# Mutating a minibinder against an S-protein homolog

The binder covers a face of β-strands and adjoining loops, where aromatic side chains lie among charged and polar ones. This surface belongs to the target, an S-protein homolog from rosids.

Target sequence: MAPALILAFALPTLISAEHLFPEFIKWHVYIVNGLSNSQSMFTHCKSKENDMGIHNIPSGSNITWSFRTDFAHSTLFWCYVRKEDHSASASFEAFWYYQPLFDKCNWKNCIWVAKDDGIYLKDLSQGLDVLSYSWYSGM

The 69-residue starting minibinder: QRSLDDPEARRLRLLARAQMTEADYEALDEILARDESGREAARTFFRVRLDDGTEVDLPVSVIFGVDPD

Predicted structure:
């Protein structure tokens, strides 16, 4: 009698664990070329343990990869992107352990869009794009 | 690992990244590609200009969030 009551009390807590623990999520990151003028975008994304390779992303296309974060919360993906004409580049963080990032990704899909004026994160919870990083053009 | 969650540390990483030229990226990427232990990244520094005009040297390991063994 008592053992069954204890087990029933514990089960509801475990059902919601995925949303409290990012390590239970299979994350997807997208790097989208939203540049105008049909230009391609050089893209290189990496973490300490994974190199996603060099890509020249055609206008309107993207690259994507999936991963699970570690239990030490040390997963960091960084990206270097450059406009085809070499007029601007950006080095930015595409995934790190940060609750507001997780919420904008709707706990699954982090979608970064390179536009002419900067690098945007899609806020999937609000249905809008948030300017997150500026292009570097100081040559 | 706590440096990845620290807002001030992240601000400095982003400031360093905003000052990387194409040549800087290529040099740092080569170091990271060969540095299995993280010890070379911990001993390599990238000079960053702060908003007040002073310069600081940040370890590459801090900028890229890699822990040395």
């Amino acid at each position: 009698m008592a053992p069954a009551l204890i087990l029933a009390f514990a089960l509801p807590t475990l059902i919601s664990a995925e949303h409290l623990f990012p390590e239970f999520i299979k994350w997807h990151v997208y790097i989208v070329n939203g540049l105008s003028n049909s230009q391609s975008m050089f893209t290189h994304c990496k973490s300490k343990e994974n190199d996603m390779g060099i890509h020249n992303i055609p206008s309107g296309s993207n690259i994507t990869w999936s991963f699970r974060t570690d239990f030490a919360h040390s997963t960091l993906f960084w990206c270097y992107v450059r406009k085809e004409d070499h007029s601007a580049s950006a080095s930015f963080e595409a995934f790190w352990y940060y609750q507001p990032l997780f919420d904008k990704c709707n706990w699954k899909n982090c979608i970064w869009v390179a536009k002419d004026d900067g690098i945007y994160l899609k806020d999937l919870s609000q249905g809008l794009d948030v300017l997150s990083y500026s292009w570097y053009s100081g040559m | 690992q706590r440096s990845l969650d620290d807002p001030e540390a992240r601000r400095l990483r982003l400031l360093a990244r905003a000052q990387m030229t194409e040549a800087d990226y290529e040099a740092l990427d080569e170091i990271l590609a060969r540095d299995e232990s993280g010890r070379e990244a911990a001993r390599t520094f990238f000079r960053v200009r702060l908003d007040d005009g002073t310069e600081v040297d940040l370890p590459v390991s801090v900028i890229f969030g890699v822990d040395p063994d």

All structures and binding changes here are computed predictions, not measurements. Each variant is built on and compared with the baseline, the best design so far. Mutations are always in the binder, and target residues are identified as such.

## 1. Positions 5, 25 and 64

With asparagine in place of Asp5, tryptophan in place of Tyr25 and threonine in place of Phe64, predicted binding stays about equal. True or false?

False; it is far worse. In the baseline, Tyr25 hydrogen-bonds to target His44 and rests against target Tyr80, Phe64 meets target Trp78, and Asp5 grazes target Tyr97. The variant cannot be placed reliably, perhaps because both aromatic contacts are disturbed.

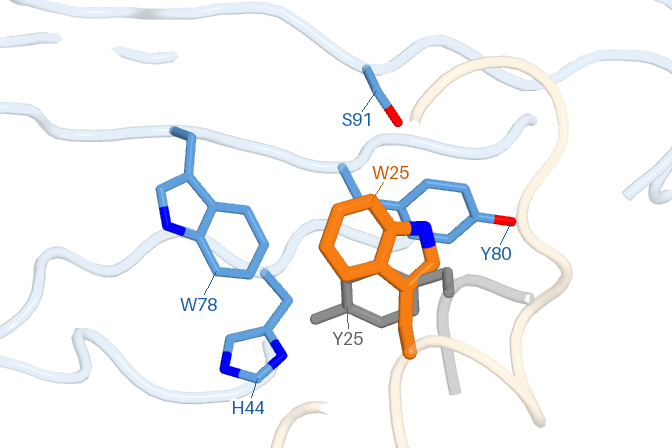
Tryptophan (orange) in place of Tyr25 (gray), with target His44, Trp78 and Tyr80 (blue). In every panel, a dashed line is a polar contact in that particular model; a bond that most other predictions lack is treated as absent in the text.

## 2. Position 33

Does methionine in place of Ala33 hurt predicted binding?

Yes, it does. Ala33, in helix 2, only brushes target Lys46. A longer side chain might crowd this spot, but the variant's placement is uncertain and the contacts give no firm explanation.

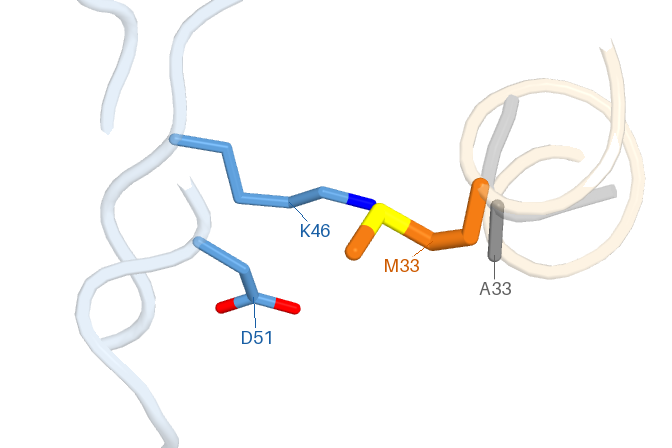
Methionine in place of Ala33, overlaid on the baseline pose near target Lys46 and Asp51.

## 3. Positions 28 and 64

Do glutamine in place of Leu28 and threonine in place of Phe64 strengthen the modelled hold?

No, it becomes far weaker, with no dependable pose. Leu28 has no steady target contact, whereas Phe64, in helix 4, lies against target Trp78. Small, polar threonine probably replaces that ring poorly, though glutamine could also unsettle helix 2.

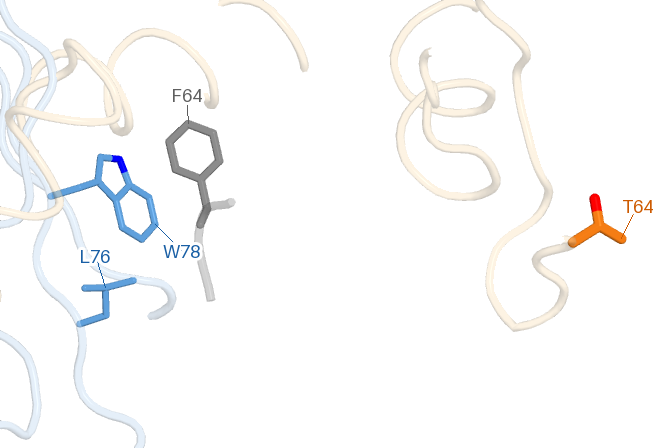
Threonine in place of Phe64, overlaid on the baseline pose near target Leu76 and Trp78.

## 4. Positions 4, 10 and 29

What is expected from lysine in place of Leu4, glutamate in place of Arg10 and alanine in place of Asp29?

Probably much poorer binding. Leu4 normally touches target Ser74, while Arg10 and Asp29 form salt bridges with target Glu93 and Lys46, respectively. Neither replacement can keep its bridge, and Glu10 may repel target Glu93. No convincing complex emerges.

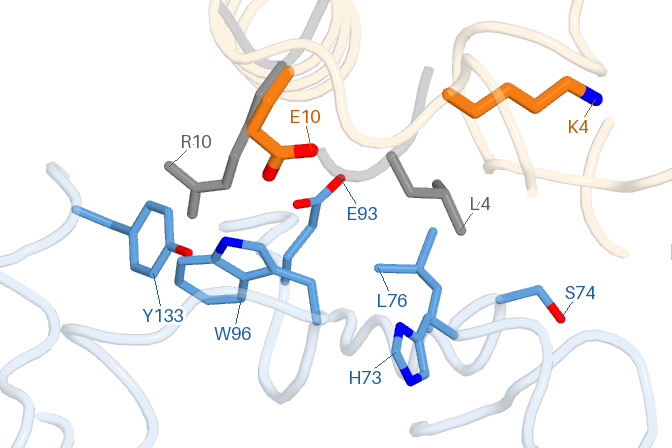
Glutamate in place of Arg10 and lysine in place of Leu4, overlaid on the baseline pose near target Ser74, Glu93 and Trp96.

## 5. Positions 14, 17 and 25

Alanine in place of Leu14, with phenylalanine in place of both Arg17 and Tyr25, leaves computed binding about the same. True or false?

False; it falls sharply, and the pose is uncertain. Leu14 sits against target Glu93 and Tyr133, Arg17 bonds with target Ser91 and Glu93, and Tyr25 with target His44. Lost bulk and lost polar groups could both matter.

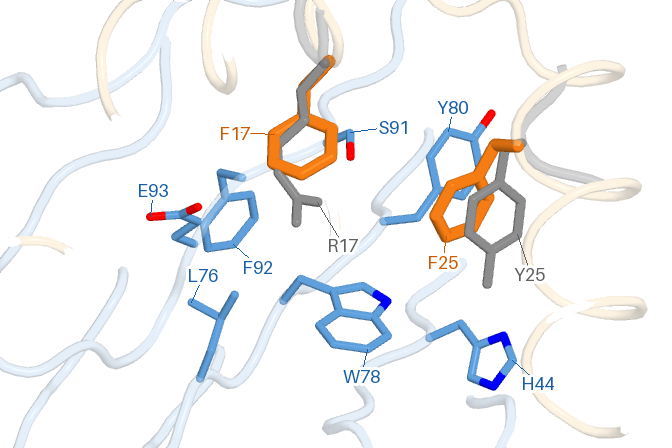
Phenylalanine in place of Arg17 and Tyr25, overlaid on the baseline pose near target His44, Trp78 and Glu93.

## 6. Positions 25 and 28

Do tryptophan in place of Tyr25 and glutamine in place of Leu28 harm predicted binding?

Yes, severely, leaving no clear pose. The larger ring may not fit tyrosine's place by target His44 and Tyr80, or Leu28 may support the binder's own fold. Neither mutation is tested alone.

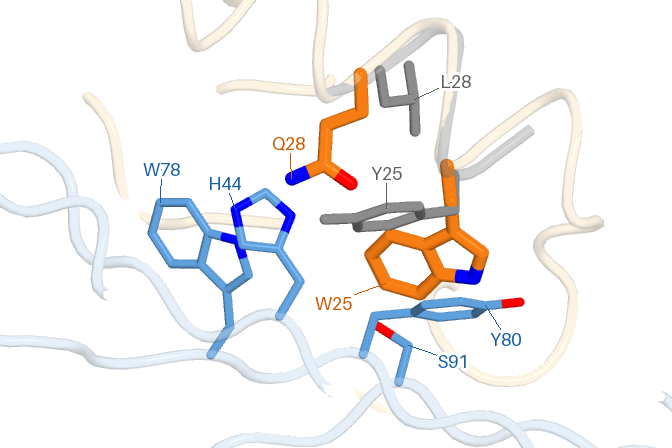
Tryptophan in place of Tyr25 and glutamine in place of Leu28, overlaid on the baseline pose near target His44 and Tyr80.

## 7. Positions 10, 17 and 67

Do lysine in place of Arg10, isoleucine in place of Arg17 and arginine in place of Asp67 tighten the modelled grip?

No, it loosens greatly, and placement is unreliable. Lysine keeps the charge but may miss Arg10's contacts with target Trp96 and Tyr133. Isoleucine cannot bridge to target Glu93, and Arg67 brings positive charge to a loop near target Lys48.

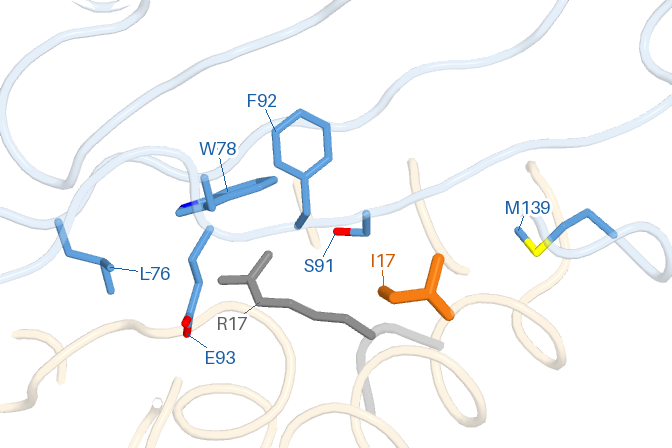
Isoleucine in place of Arg17, with target Trp78, Ser91 and Glu93.

## 8. Positions 5, 22 and 30

What is the expected outcome of asparagine in place of Asp5, aspartate in place of Glu22 and arginine in place of Glu30?

Probably improved binding, and all three mutations enter the baseline. Where Asp5 only grazes target Tyr97, Asn5 settles against it and hydrogen-bonds to the backbone of target His73. Asp22 trades target Arg82 and His86 for hydrogen bonds to target Tyr80 and Ser89. Position 30 has no steady contact either way, and binder Gln1 now touches target Ala72. This variant alone cannot apportion the credit.

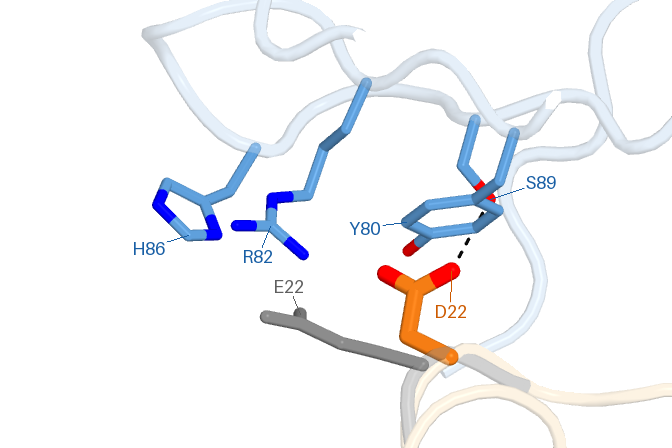
Aspartate in place of Glu22, with target Tyr80, Arg82, His86 and Ser89.

## 9. Position 17

Phenylalanine in place of Arg17 roughly matches the baseline in predicted binding. True or false?

False; it does far worse, with no trustworthy pose. From helix 1, Arg17 lies against target Trp78, hydrogen-bonds to target Ser91 and pairs with target Glu93. Phenylalanine can supply neither polar interaction, which probably explains the loss.

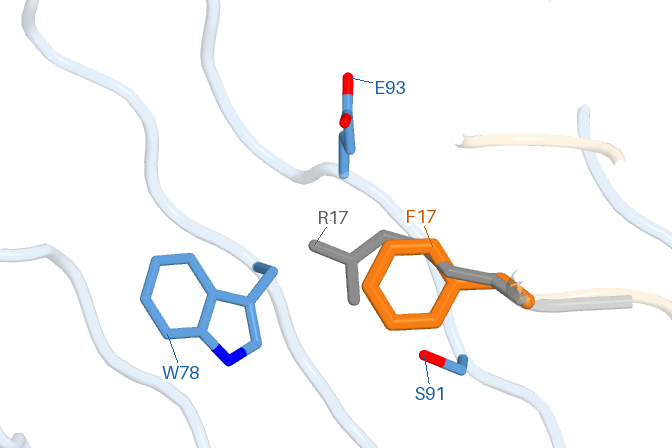
Phenylalanine in place of Arg17, overlaid on the baseline pose near target Trp78, Ser91 and Glu93.

## 10. Positions 5 and 17

Do threonine in place of Asn5 and phenylalanine in place of Arg17 hurt computed binding?

Yes, greatly, and the pose is unresolved. Threonine may forfeit Asn5's hydrogen bond to target His73, but Phe17 is so damaging alone that threonine's effect cannot be read.

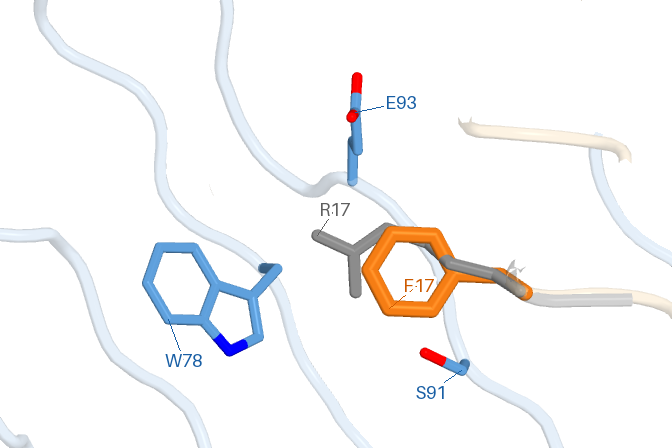
Phenylalanine in place of Arg17, superimposed on the baseline pose beside target Trp78, Ser91 and Glu93.

## 11. Position 22

Does glutamate in place of Asp22 strengthen the predicted hold?

Yes, and this variant becomes the baseline. The longer side chain gives up target Tyr80 and Ser89 but regains a salt bridge to target Arg82 and a hydrogen bond to target His86, apparently better partners for an acid. Binder Gln1 leaves target Ala72. Only Asn5 and Arg30 now differ from the start, so one or both account for the gain so far.

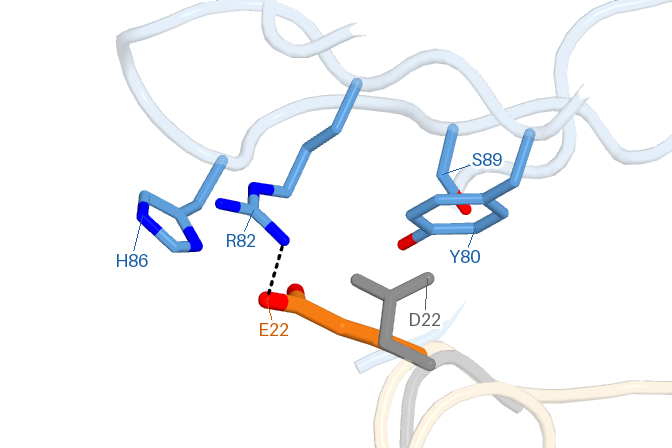
Glutamate in place of Asp22, with target Tyr80, Arg82, His86 and Ser89.

## 12. Positions 10, 17 and 22

What is expected from glutamine in place of Arg10, glutamate in place of Arg17 and aspartate in place of Glu22?

Probably far weaker binding, with no reliable pose. Two positive charges near target Glu93 disappear and a negative one arrives, suggesting repulsion. Asp22 may also lose the bridge to target Arg82.

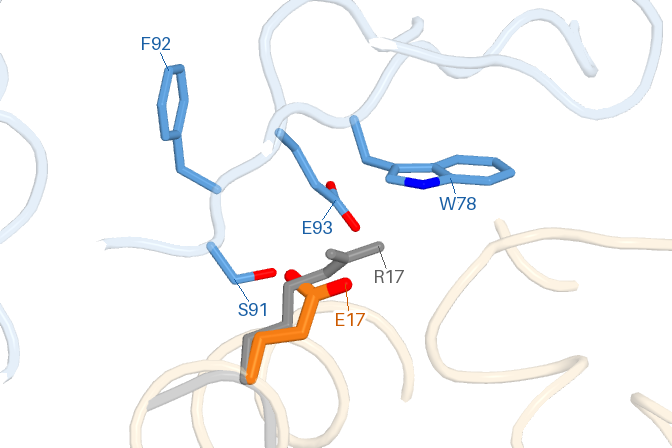
Glutamate in place of Arg17, overlaid on the baseline pose near target Trp78, Ser91 and Glu93.

## 13. Position 29

Tyrosine in place of Asp29 makes little difference to modelled binding. True or false?

False; it is far worse. Asp29, in helix 2, forms a salt bridge with target Lys46. Tyrosine removes the charge and adds bulk, and either could explain why no clear pose remains.

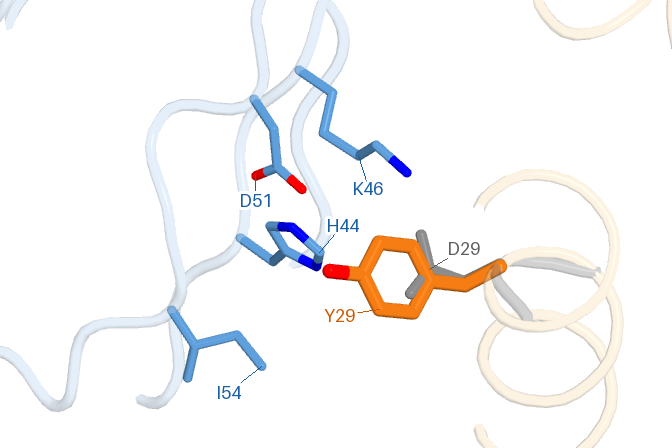
Tyrosine in place of Asp29, overlaid on the baseline pose near target His44, Lys46 and Asp51.

## 14. Positions 5, 17 and 64

Do serine in place of Asn5 and methionine in place of both Arg17 and Phe64 impair predicted binding?

Yes, heavily, leaving placement in doubt. Arg17 and Phe64 both contact target Trp78, and methionine offers neither arginine's polar tip nor phenylalanine's ring. Serine may be too short to reach target His73.

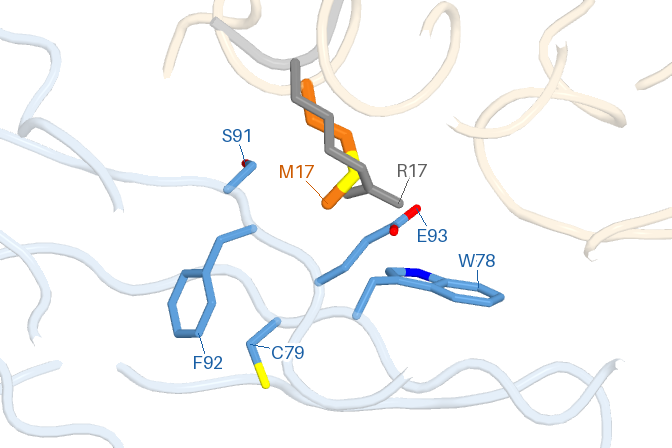
Methionine in place of Arg17, with target Trp78, Ser91 and Glu93.

## 15. Position 54

Does serine in place of Thr54 strengthen computed binding?

No, it stays roughly where it was, and the baseline keeps threonine. Neither residue makes steady target contact from this site in strand 2, and losing a methyl group apparently matters little.

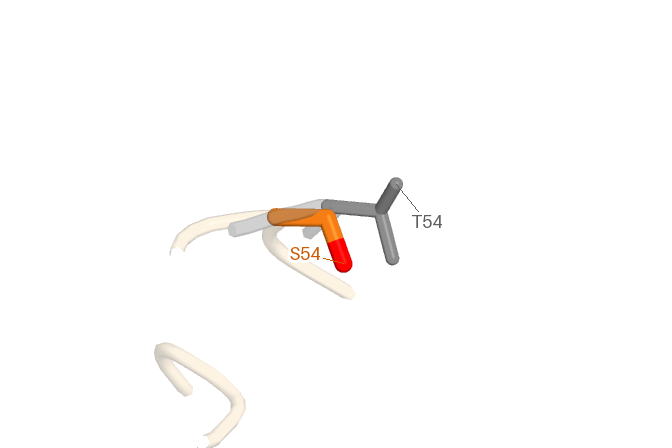
Serine in place of Thr54, with no target residue close enough to draw.

## 16. Positions 14 and 22

What is the expected effect of asparagine in place of Leu14 and serine in place of Glu22?

Probably better binding, and both mutations are carried forward. Asn14 only skims target Glu93 and Tyr133, which leucine presses against. Ser22 exchanges target Arg82 and His86 for hydrogen bonds to target Tyr80 and Ser89, as aspartate does but without a charge. Binder Arg17 gains packing against target Phe92 and Glu93, suggesting that helix 1 seats differently. Either mutation could be responsible.

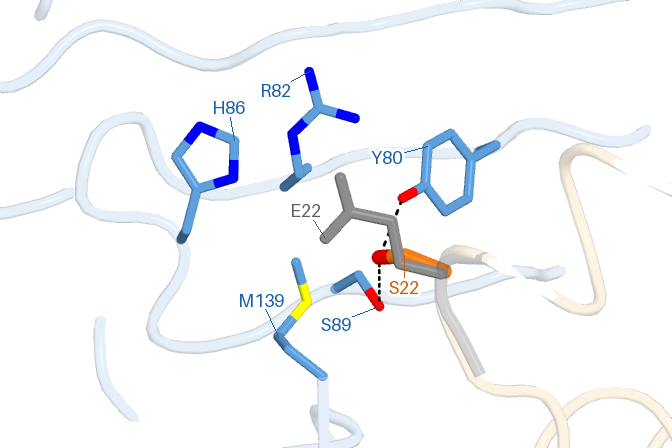
Serine in place of Glu22, with target Tyr80, Arg82, His86 and Ser89.

## 17. Positions 14 and 64

With isoleucine in place of Asn14 and threonine in place of Phe64, predicted binding is about unchanged. True or false?

False; it drops steeply, with no secure pose. Every variant containing Thr64 fares badly, which points to lost packing against target Trp78. That mutation never appears alone, however, and branched isoleucine may fit poorly beside target Glu93.

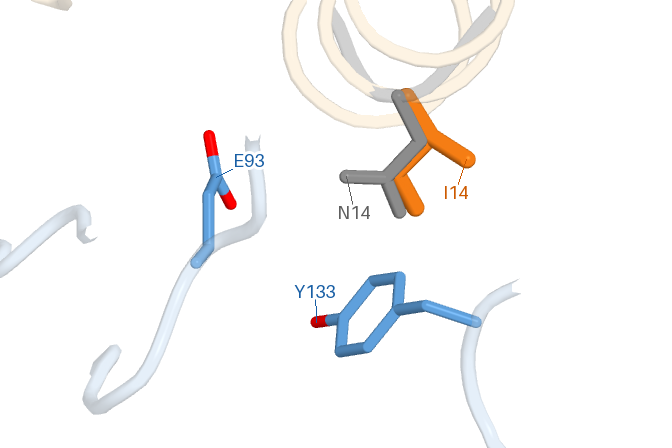
Isoleucine in place of Asn14, overlaid on the baseline pose near target Glu93 and Tyr133.

## 18. Position 17

Does tyrosine in place of Arg17 hurt modelled binding?

Yes, greatly. Tyrosine touches target Ser91 and Glu93 and hydrogen-bonds to the latter, while binder Tyr25 gains a hydrogen bond to target His44. These apparently cannot replace arginine's salt bridge, its hydrogen bond to target Ser91 and its packing against target Trp78 and Phe92.

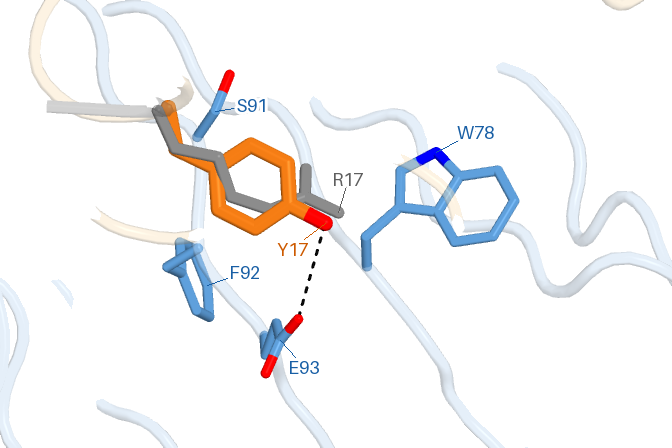
Tyrosine in place of Arg17, with target Trp78, Ser91, Phe92 and Glu93.

## What this target wants from a binder

The best design is variant 16, predicted to bind far better than the start, with a confidently modelled interface. Its new residues are Asn5, Asn14, Ser22 and Arg30.

Final sequence: QRSLNDPEARRLRNLARAQMTSADYEALDRILARDESGREAARTFFRVRLDDGTEVDLPVSVIFGVDPD

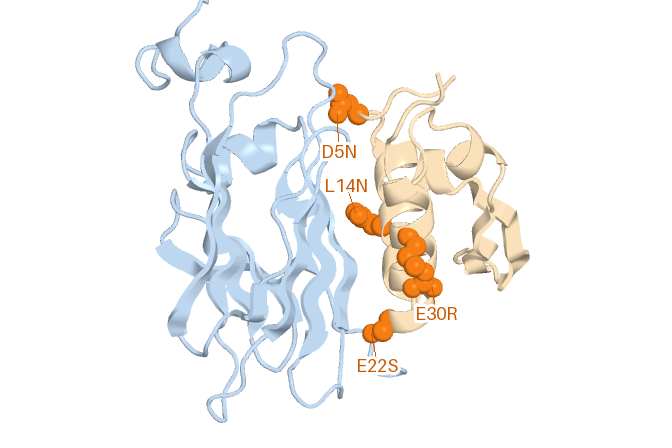
The final complex, with the target pale blue, the binder pale orange and side chains that differ from the start as orange spheres.

The predictions favor arginines at binder positions 10, 13 and 17, all forming salt bridges with target Glu93. Evidence is strongest for Arg17, which combines charge, hydrogen bonding and packing; Arg13 is never varied. On helix 2 they favor an acid at position 29, facing target Lys46, and the final model also pairs binder Glu26 with target Arg82.

Tyr25 and Phe64 appear worth keeping against target Tyr80 and Trp78, although both are only changed alongside other residues. Likewise in combination, the predictions favor neutral polar side chains: Asn5 by the backbone of target His73, Ser22 by target Tyr80 and Ser89, and a lightly touching Asn14.

They argue against aromatic, aliphatic or acidic replacements for Arg17, removing positive charge near target Glu93, tyrosine at position 29, methionine at position 33, and giving up the ring at position 64.